# A minibinder for a Saccharothrix anti-sigma factor antagonist

An arginine stands out on this site of the anti-sigma factor antagonist from Saccharothrix, offering a positive charge beside a patch of small and hydrophobic residues. The binder is a helical protein of 90 residues. All structures and binding outcomes here are computed, not measured.

Target: MSEEPTSAPITVRADTIGDVPVLRIAGELDMQTTEVVRGELLVRLDVAGGPLVLDLTEVTFLSSSGLALLVEAAQHAERRGTAFVIAAAHRAVLRPIQATNLDEELPVYPRLDHALAALGGPTGARTSSPGD

Starting binder: MKEVIDLIVEILEESDDDLSEDEIEILIDLLKPFFKVGDNIRGEDDDEDDLYLFFGLYYILLENAPPEDRKKIVKKFRKRLKKFRKKLKQ

In silico complex, binder last:
């Protein structure tokens, strides 16, 4: 089943790779869109307390509002003891992070597979069934 | 806008002591115009755009934070502002 983006300014998809939840975002993260993402993100950081990857590889714009969301998510995860990592490669995401000196505080990896490896080691997070 | 930037820098860097709640409210008011511009910037990666993004970020963080978190946010803002200004001189 394919998930089609709506005509909304942002698309949020929940996924699971191996046993790791992944929240995939596509579009522009700004004042108009961050509340939608914030709701989905914080719920997943609270439920089960397990790991989460925020996949920003399809985000094309990140404003001050979007940056604030990433900071809040990272702080929320730290308070919960939740492993939280970010996948981002697009200049539209990496540049604002570097410009605001958040690269030392946010766990950003260049690709989704790198982010997954950071949570579960080099072979991925397949712990229960190697054949699945 | 340069005079506002100088005042923000003065407030953050003149003292290492915690700002009072009144001083933090003044800081938030001074930061607000940078958020309005910075949330719409899609331009080229120049120093002025970076400044608007940076000040806009701290406006949101301070505006939305509960009072007990504001002093911690100001400390991080001060530290990162010093690093940010150092890059501009390079």
């Amino acid at each position: 089943m394919s998930e089609e983006p709506t005509s909304a300014p942002i698309t949020v998809r929940a996924d699971t790779i191996g046993d790791v939840p992944v929240l995939r975002i596509a579009g522009e993260l700004d004042m108009q869109t961050t509340e939608v993402v914030r709701g989905e993100l914080l719920v997943r950081l609270d439920v089960a307390g397990g790991p989460l990857v925020l996949d920003l590889t399809e985000v094309t714009f990140l404003s001050s509002s979007g940056l604030a969301l990433l900071v809040e998510a990272a702080q929320h995860a730290e308070r919960r003891g939740t492993a939280f990592v970010i996948a981002a490669a697009h200049r539209a995401v990496l540049r604002p992070i570097q410009a605001t000196n958040l690269d030392e505080e946010l766990p950003v990896y260049p690709r989704l597979d790198h982010a997954l490896a950071a949570l579960g080691g080099p072979t991925g997070a397949r712990t229960s069934s190697p054949g699945d | 806008m340069k005079e506002v930037i100088d005042l923000i820098v003065e407030i953050l860097e003149e003292s290492d002591d915690d700002l009072s709640e009144d001083e933090i409210e003044i800081l938030i008011d001074l930061l607000k115009p940078f958020f309005k511009v910075g949330d719409n910037i899609r331009g080229e990666d120049d120093d002025e755009d970076d400044l608007y993004l940076f000040f806009g970020l701290y406006y949101i963080l301070l505006e939305n934070a509960p009072p007990e978190d504001r002093k911690k946010i100001v400390k991080k803002f001060r530290k990162r502002l010093k690093k940010f200004r150092k890059k501009l001189k390079q």

The arginine is the target's R95, which meets the binder's D45 and D50. The binder's helix 3 lies across the patch, its helix 2 reaches target M31, and its helix 4 faces target N101, E104 and E105. Every substitution is in the binder, and each mutant is compared with the reference, the best design so far.

## Helix 3 and its flanks

Problem: What happens with F54K in helix 3 and K76S in helix 4?

Solution: Predicted affinity falls. Lysine still lies against target T100, as F54 does, and adds a hydrogen bond to the backbone of target A99. Serine, however, loses K76's salt bridge to target E105, and bridges to target D30 and R95 disappear elsewhere. Either substitution could be responsible.

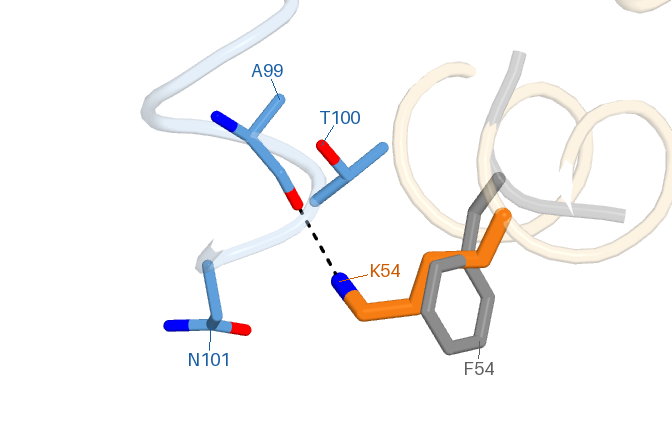
F54K beside target A99, T100 and N101, with the old side chain gray, the new one orange and target residues blue. Dashes in these pictures mark polar contacts in a single prediction; some don't hold up in repeat predictions, and the text doesn't count them.

Problem: How does helix 3 fare with two more aromatic rings, L53F and L61F?

Solution: The mutant ranks lower. Each ring keeps its leucine's partners: target S63, S64, L67, P96 and T100 for position 53, and target A68 and V71 for position 61. Binder R42 loses its bridge to target D30, so the extra bulk may disturb the fit farther away.

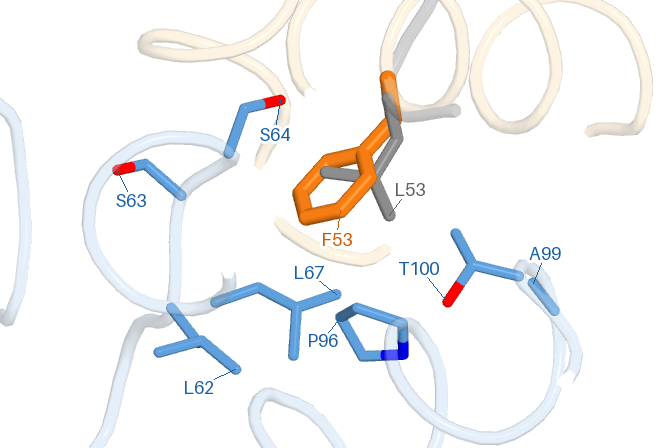
L53F among target S63, S64, L67, P96 and T100.

Problem: What follows from D45E in the loop before helix 3 and D50N in the helix itself?

Solution: The pair is predicted to be neutral. The longer E45 leaves target R95 for a salt bridge with target R91, while N50 trades its bridge to R95 for a hydrogen bond. This basic edge seems to accept several polar arrangements.

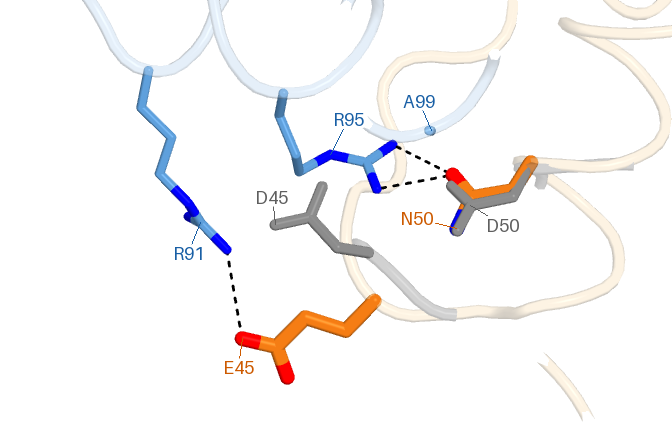
D45E and D50N with target R91, R95 and A99.

Problem: What if helix 3 takes the polar substitutions L53K and L61H?

Solution: Predicted affinity is about the same. K53 gives up much of the leucine's packing but rests against target F61 and P96 and hydrogen-bonds to the backbone of target L62. H61 keeps target V71, and binder D47 gains a bridge to target R95. The gains may offset the losses.

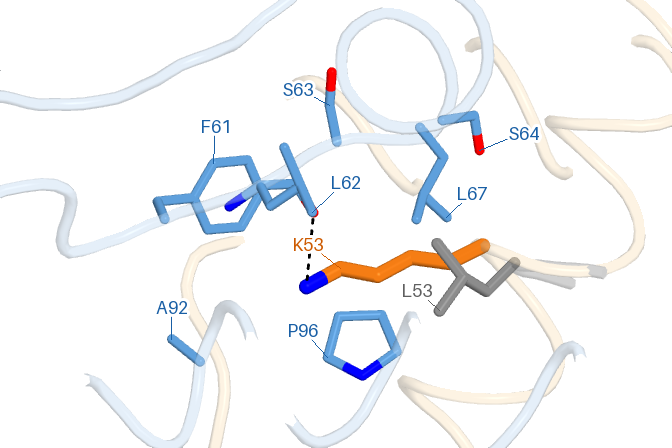
L53K near target F61, L62, S64 and P96.

Problem: What do L53A and F54Q do side by side in helix 3?

Solution: By the model, this mutant is far less likely to bind. It cannot be placed reliably on the target, so its contacts are unknown. Both original residues cover target T100, and shrinking one while making the other polar may remove too much hydrophobic surface at once.

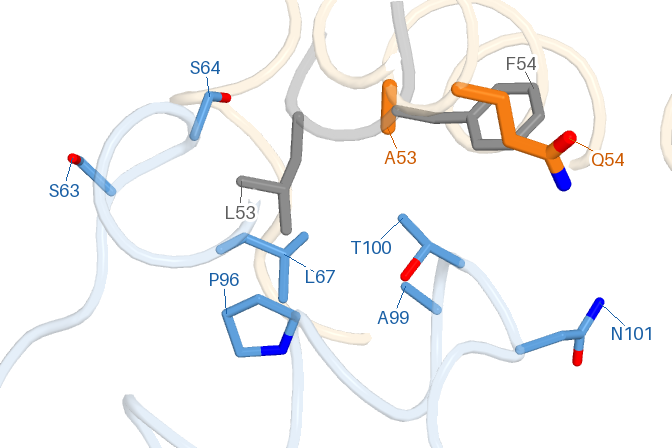
L53A and F54Q with target S64, L67, P96 and T100.

## Helix 4 and the loop

Problem: How does helix 4 respond to K76Y and K87D?

Solution: The mutant is predicted to bind more weakly. Tyrosine only grazes target E105, where lysine forms a salt bridge, and D87 loses the hydrogen bond to target N101. With target E104 and E105 on this flank, removing positive charge and adding negative charge is plausibly unfavorable.

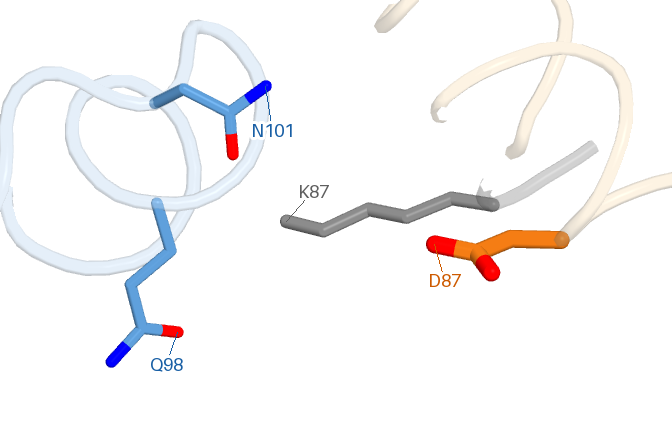
K87D near target Q98 and N101.

Problem: What comes of two amides, D45Q in the loop and R80N in helix 4?

Solution: Predicted affinity rises, and this mutant becomes the reference. Q45 gives up the salt bridge to target R95, and N80 only brushes target N101 and E105, both firmly engaged by the arginine. Binder K76 gains packing against E105, but the contacts do not really explain the improvement.

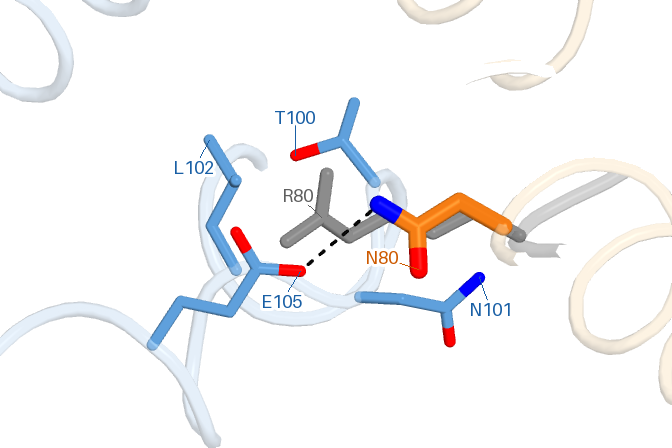
R80N beside target N101 and E105.

Problem: What is the effect of D46T in the loop and N64R in helix 3?

Solution: The ranking hardly moves. Position 46 has no lasting hold on the target before or after. Unlike the asparagine, R64 reaches the target, bridging to its E72 but also approaching its positive R38. Attraction and repulsion may cancel.

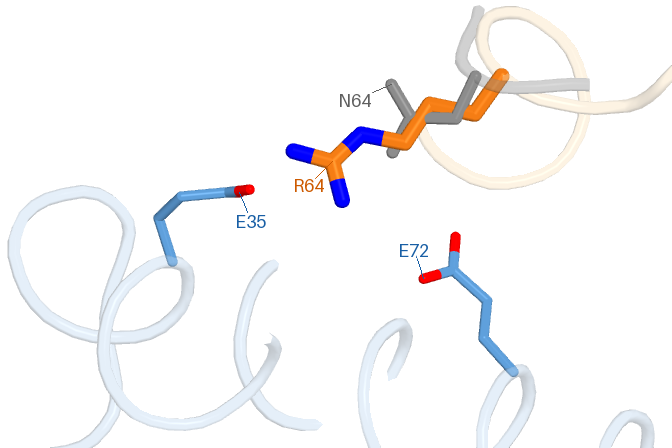
N64R with target E35 and E72.

## The central patch and its rim

Problem: What happens when L53N and L57M replace two leucines of helix 3?

Solution: The combination is predicted to be deleterious. N53 hydrogen-bonds to target S64 but loses the leucine's packing. M57 keeps target L67, A68 and L102 while letting go of target T100. Neither position now covers that threonine, which may contribute.

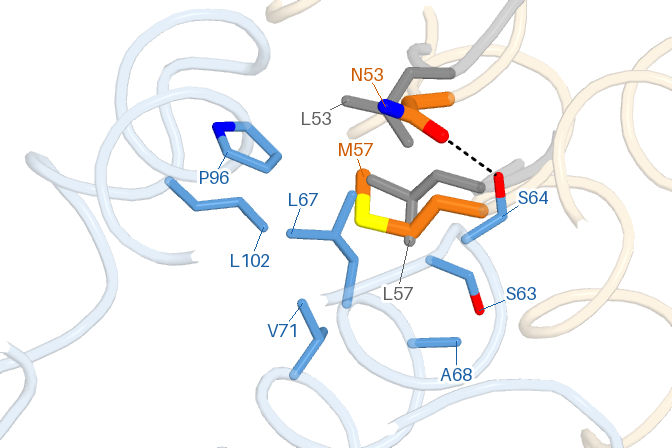
L53N and L57M with target S64, L67, A68 and L102.

Problem: How do I41W in the loop and F54L in helix 3 compare with the reference?

Solution: The mutant is about as likely to bind, by the model. Tryptophan, like isoleucine, only skims target F61. L54 still covers target T100, although binder L53 loses some packing. Position 54 apparently does not need an aromatic ring.

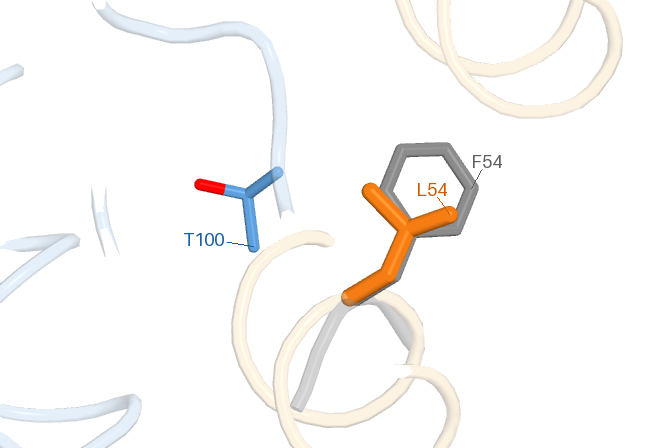
F54L beside target T100.

Problem: What about G38N in helix 2 with R42Y in the following loop?

Solution: Predicted affinity drops. N38 adds only a glancing contact with target F61. Tyrosine loses R42's packing against that ring and its salt bridges to target E28 and D30. An acidic rim suits arginine, so this loss is a likely cause, though the mutant does not isolate it.

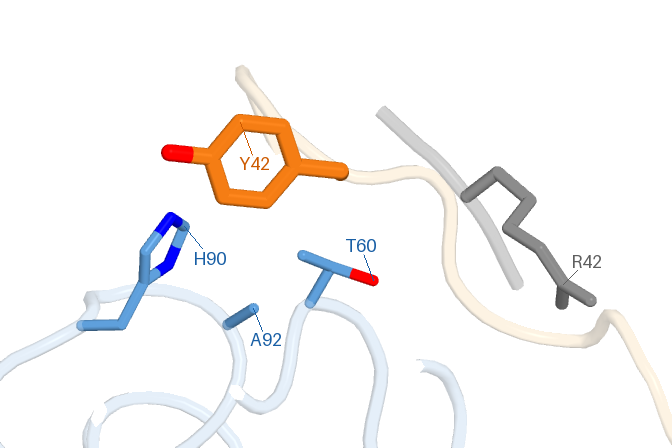
R42Y with target T60, H90 and A92, the old binder laid onto the new pose.

Problem: What results from D50E and G56L, both in helix 3?

Solution: The mutant ranks far lower, and the model finds no dependable arrangement for the complex. In the reference, D50 bridges to target R95 and G56 sits just beside target S64. Glutamate keeps the charge but lengthens the reach, while leucine may crowd a space that suits glycine. Neither explanation is tested alone.

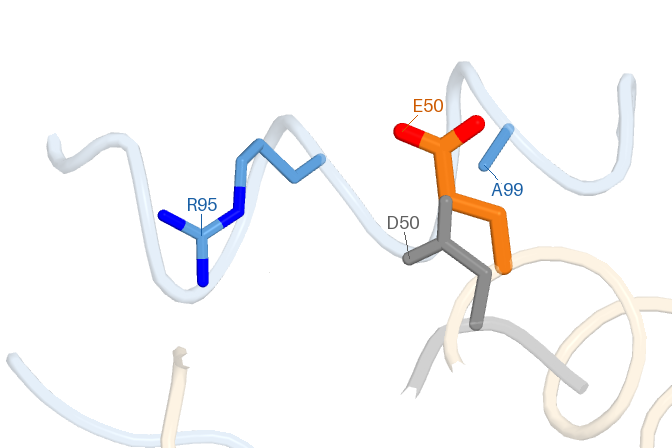
D50E near target R95 and A99.

Problem: What happens when L53A in helix 3 is paired with F84L in helix 4?

Solution: This mutant is predicted to bind more tightly and becomes the reference. A53 sheds the leucine's packing but keeps its backbone hydrogen bond to target S64. L84 settles against target A99, which the phenylalanine hardly reaches, and binder Q45 and D47 engage target R95. Smaller side chains may let the binder seat differently. Since L53A also appears in the F54Q mutant, its partner substitution or the changed background evidently matters.

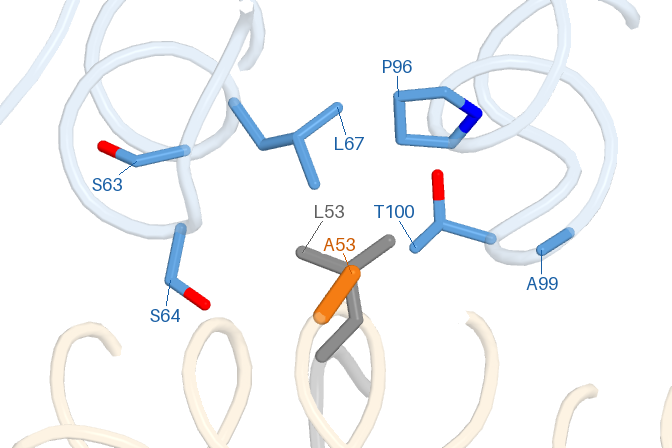
L53A facing target S63, S64, L67, P96 and T100.

## Helices 1 to 3

Problem: How does the binder fare with D39Y in helix 2 and I60H in helix 3?

Solution: Predicted affinity falls sharply. Although near the target's negative D30, D39 hydrogen-bonds to target S63 and the backbone of target M31. The binder now docks differently, with Y39 against target A92, R95 and P96. H60 loses target A68, and binder R42 loses its bridges to the acidic rim.

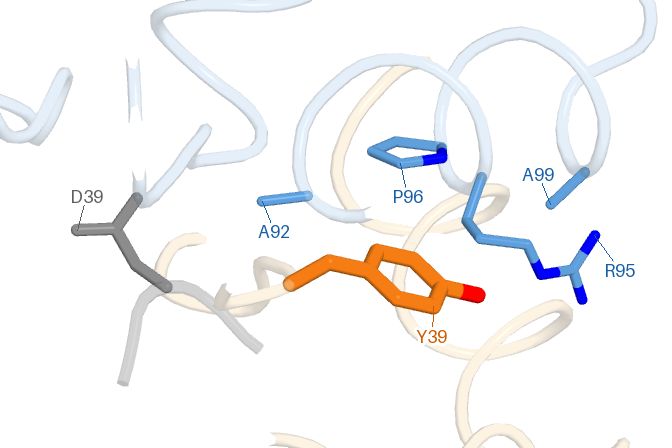
D39Y with target A92, R95, P96 and A99, the old binder laid onto the new pose.

Problem: What do I5Y and D6N do in helix 1?

Solution: They are predicted to be neutral. Neither position holds the target before or after, which probably explains the indifference.

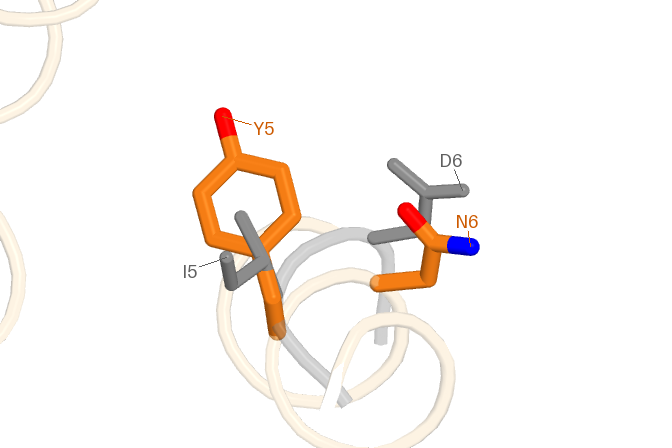
I5Y and D6N, with no target residue close enough to draw.

Problem: What if D39Y comes with L61R in helix 3?

Solution: The model makes this mutant much less likely to bind. R61 keeps target V71 and adds a bridge to target E105, but the binder moves, and Y39 leaves target M31 and S63 for target P96. Both D39Y mutants are displaced, suggesting that the aspartate helps fix the orientation.

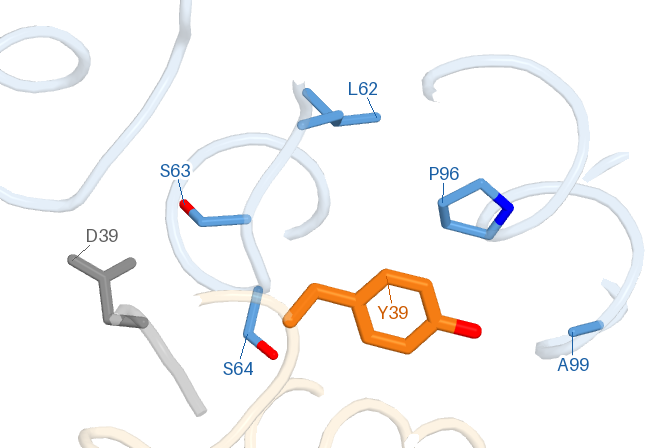
D39Y near target L62, S63, S64 and P96, the old binder laid onto the new pose.

## What the target wants

The best design carries D45Q, L53A, R80N and F84L. It ranks higher than the start, and its interface is predicted with confidence.

Final binder: MKEVIDLIVEILEESDDDLSEDEIEILIDLLKPFFKVGDNIRGEQDDEDDLYAFFGLYYILLENAPPEDRKKIVKKFRKNLKKLRKKLKQ

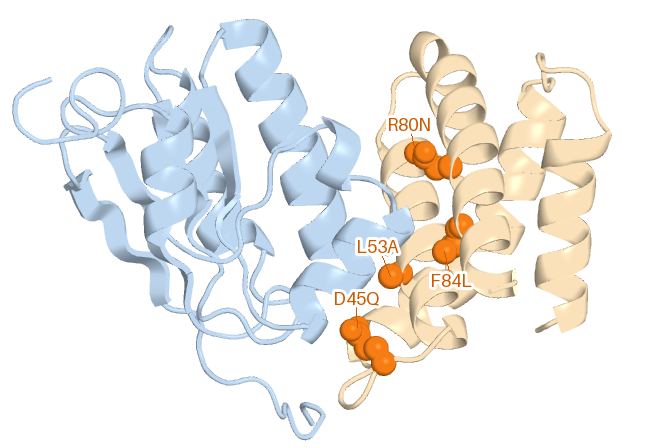
The final complex, with the target pale blue, the binder pale orange and side chains that differ from the start as orange spheres.

At the center, the predictions favor hydrophobic binder side chains: phenylalanine or leucine at 54 over target T100, L57 against target L67 and A68, and I60 beside target S64 and S65. Position 53 can be as small as alanine, and leucine at 84 suits target A99.

Around that center, they favor complementary polar groups. Binder D39 hydrogen-bonds to target M31 and S63, beside F35 resting on that methionine, and binder R42 pairs with target E28 and D30. Binder D47 and D50 meet target R95. On helix 4, K76 and K83 bridge to target E105 and E104, while N80 and K87 hydrogen-bond to target N101. Positions 45 and 80 need no charge.

Because substitutions come in pairs, the cautions are inferences. The predictions argue against tyrosine at binder position 39, polar residues at 54, combining D50E with G56L, and removing the positive charges at 42 and 76 that face the target's acidic rims.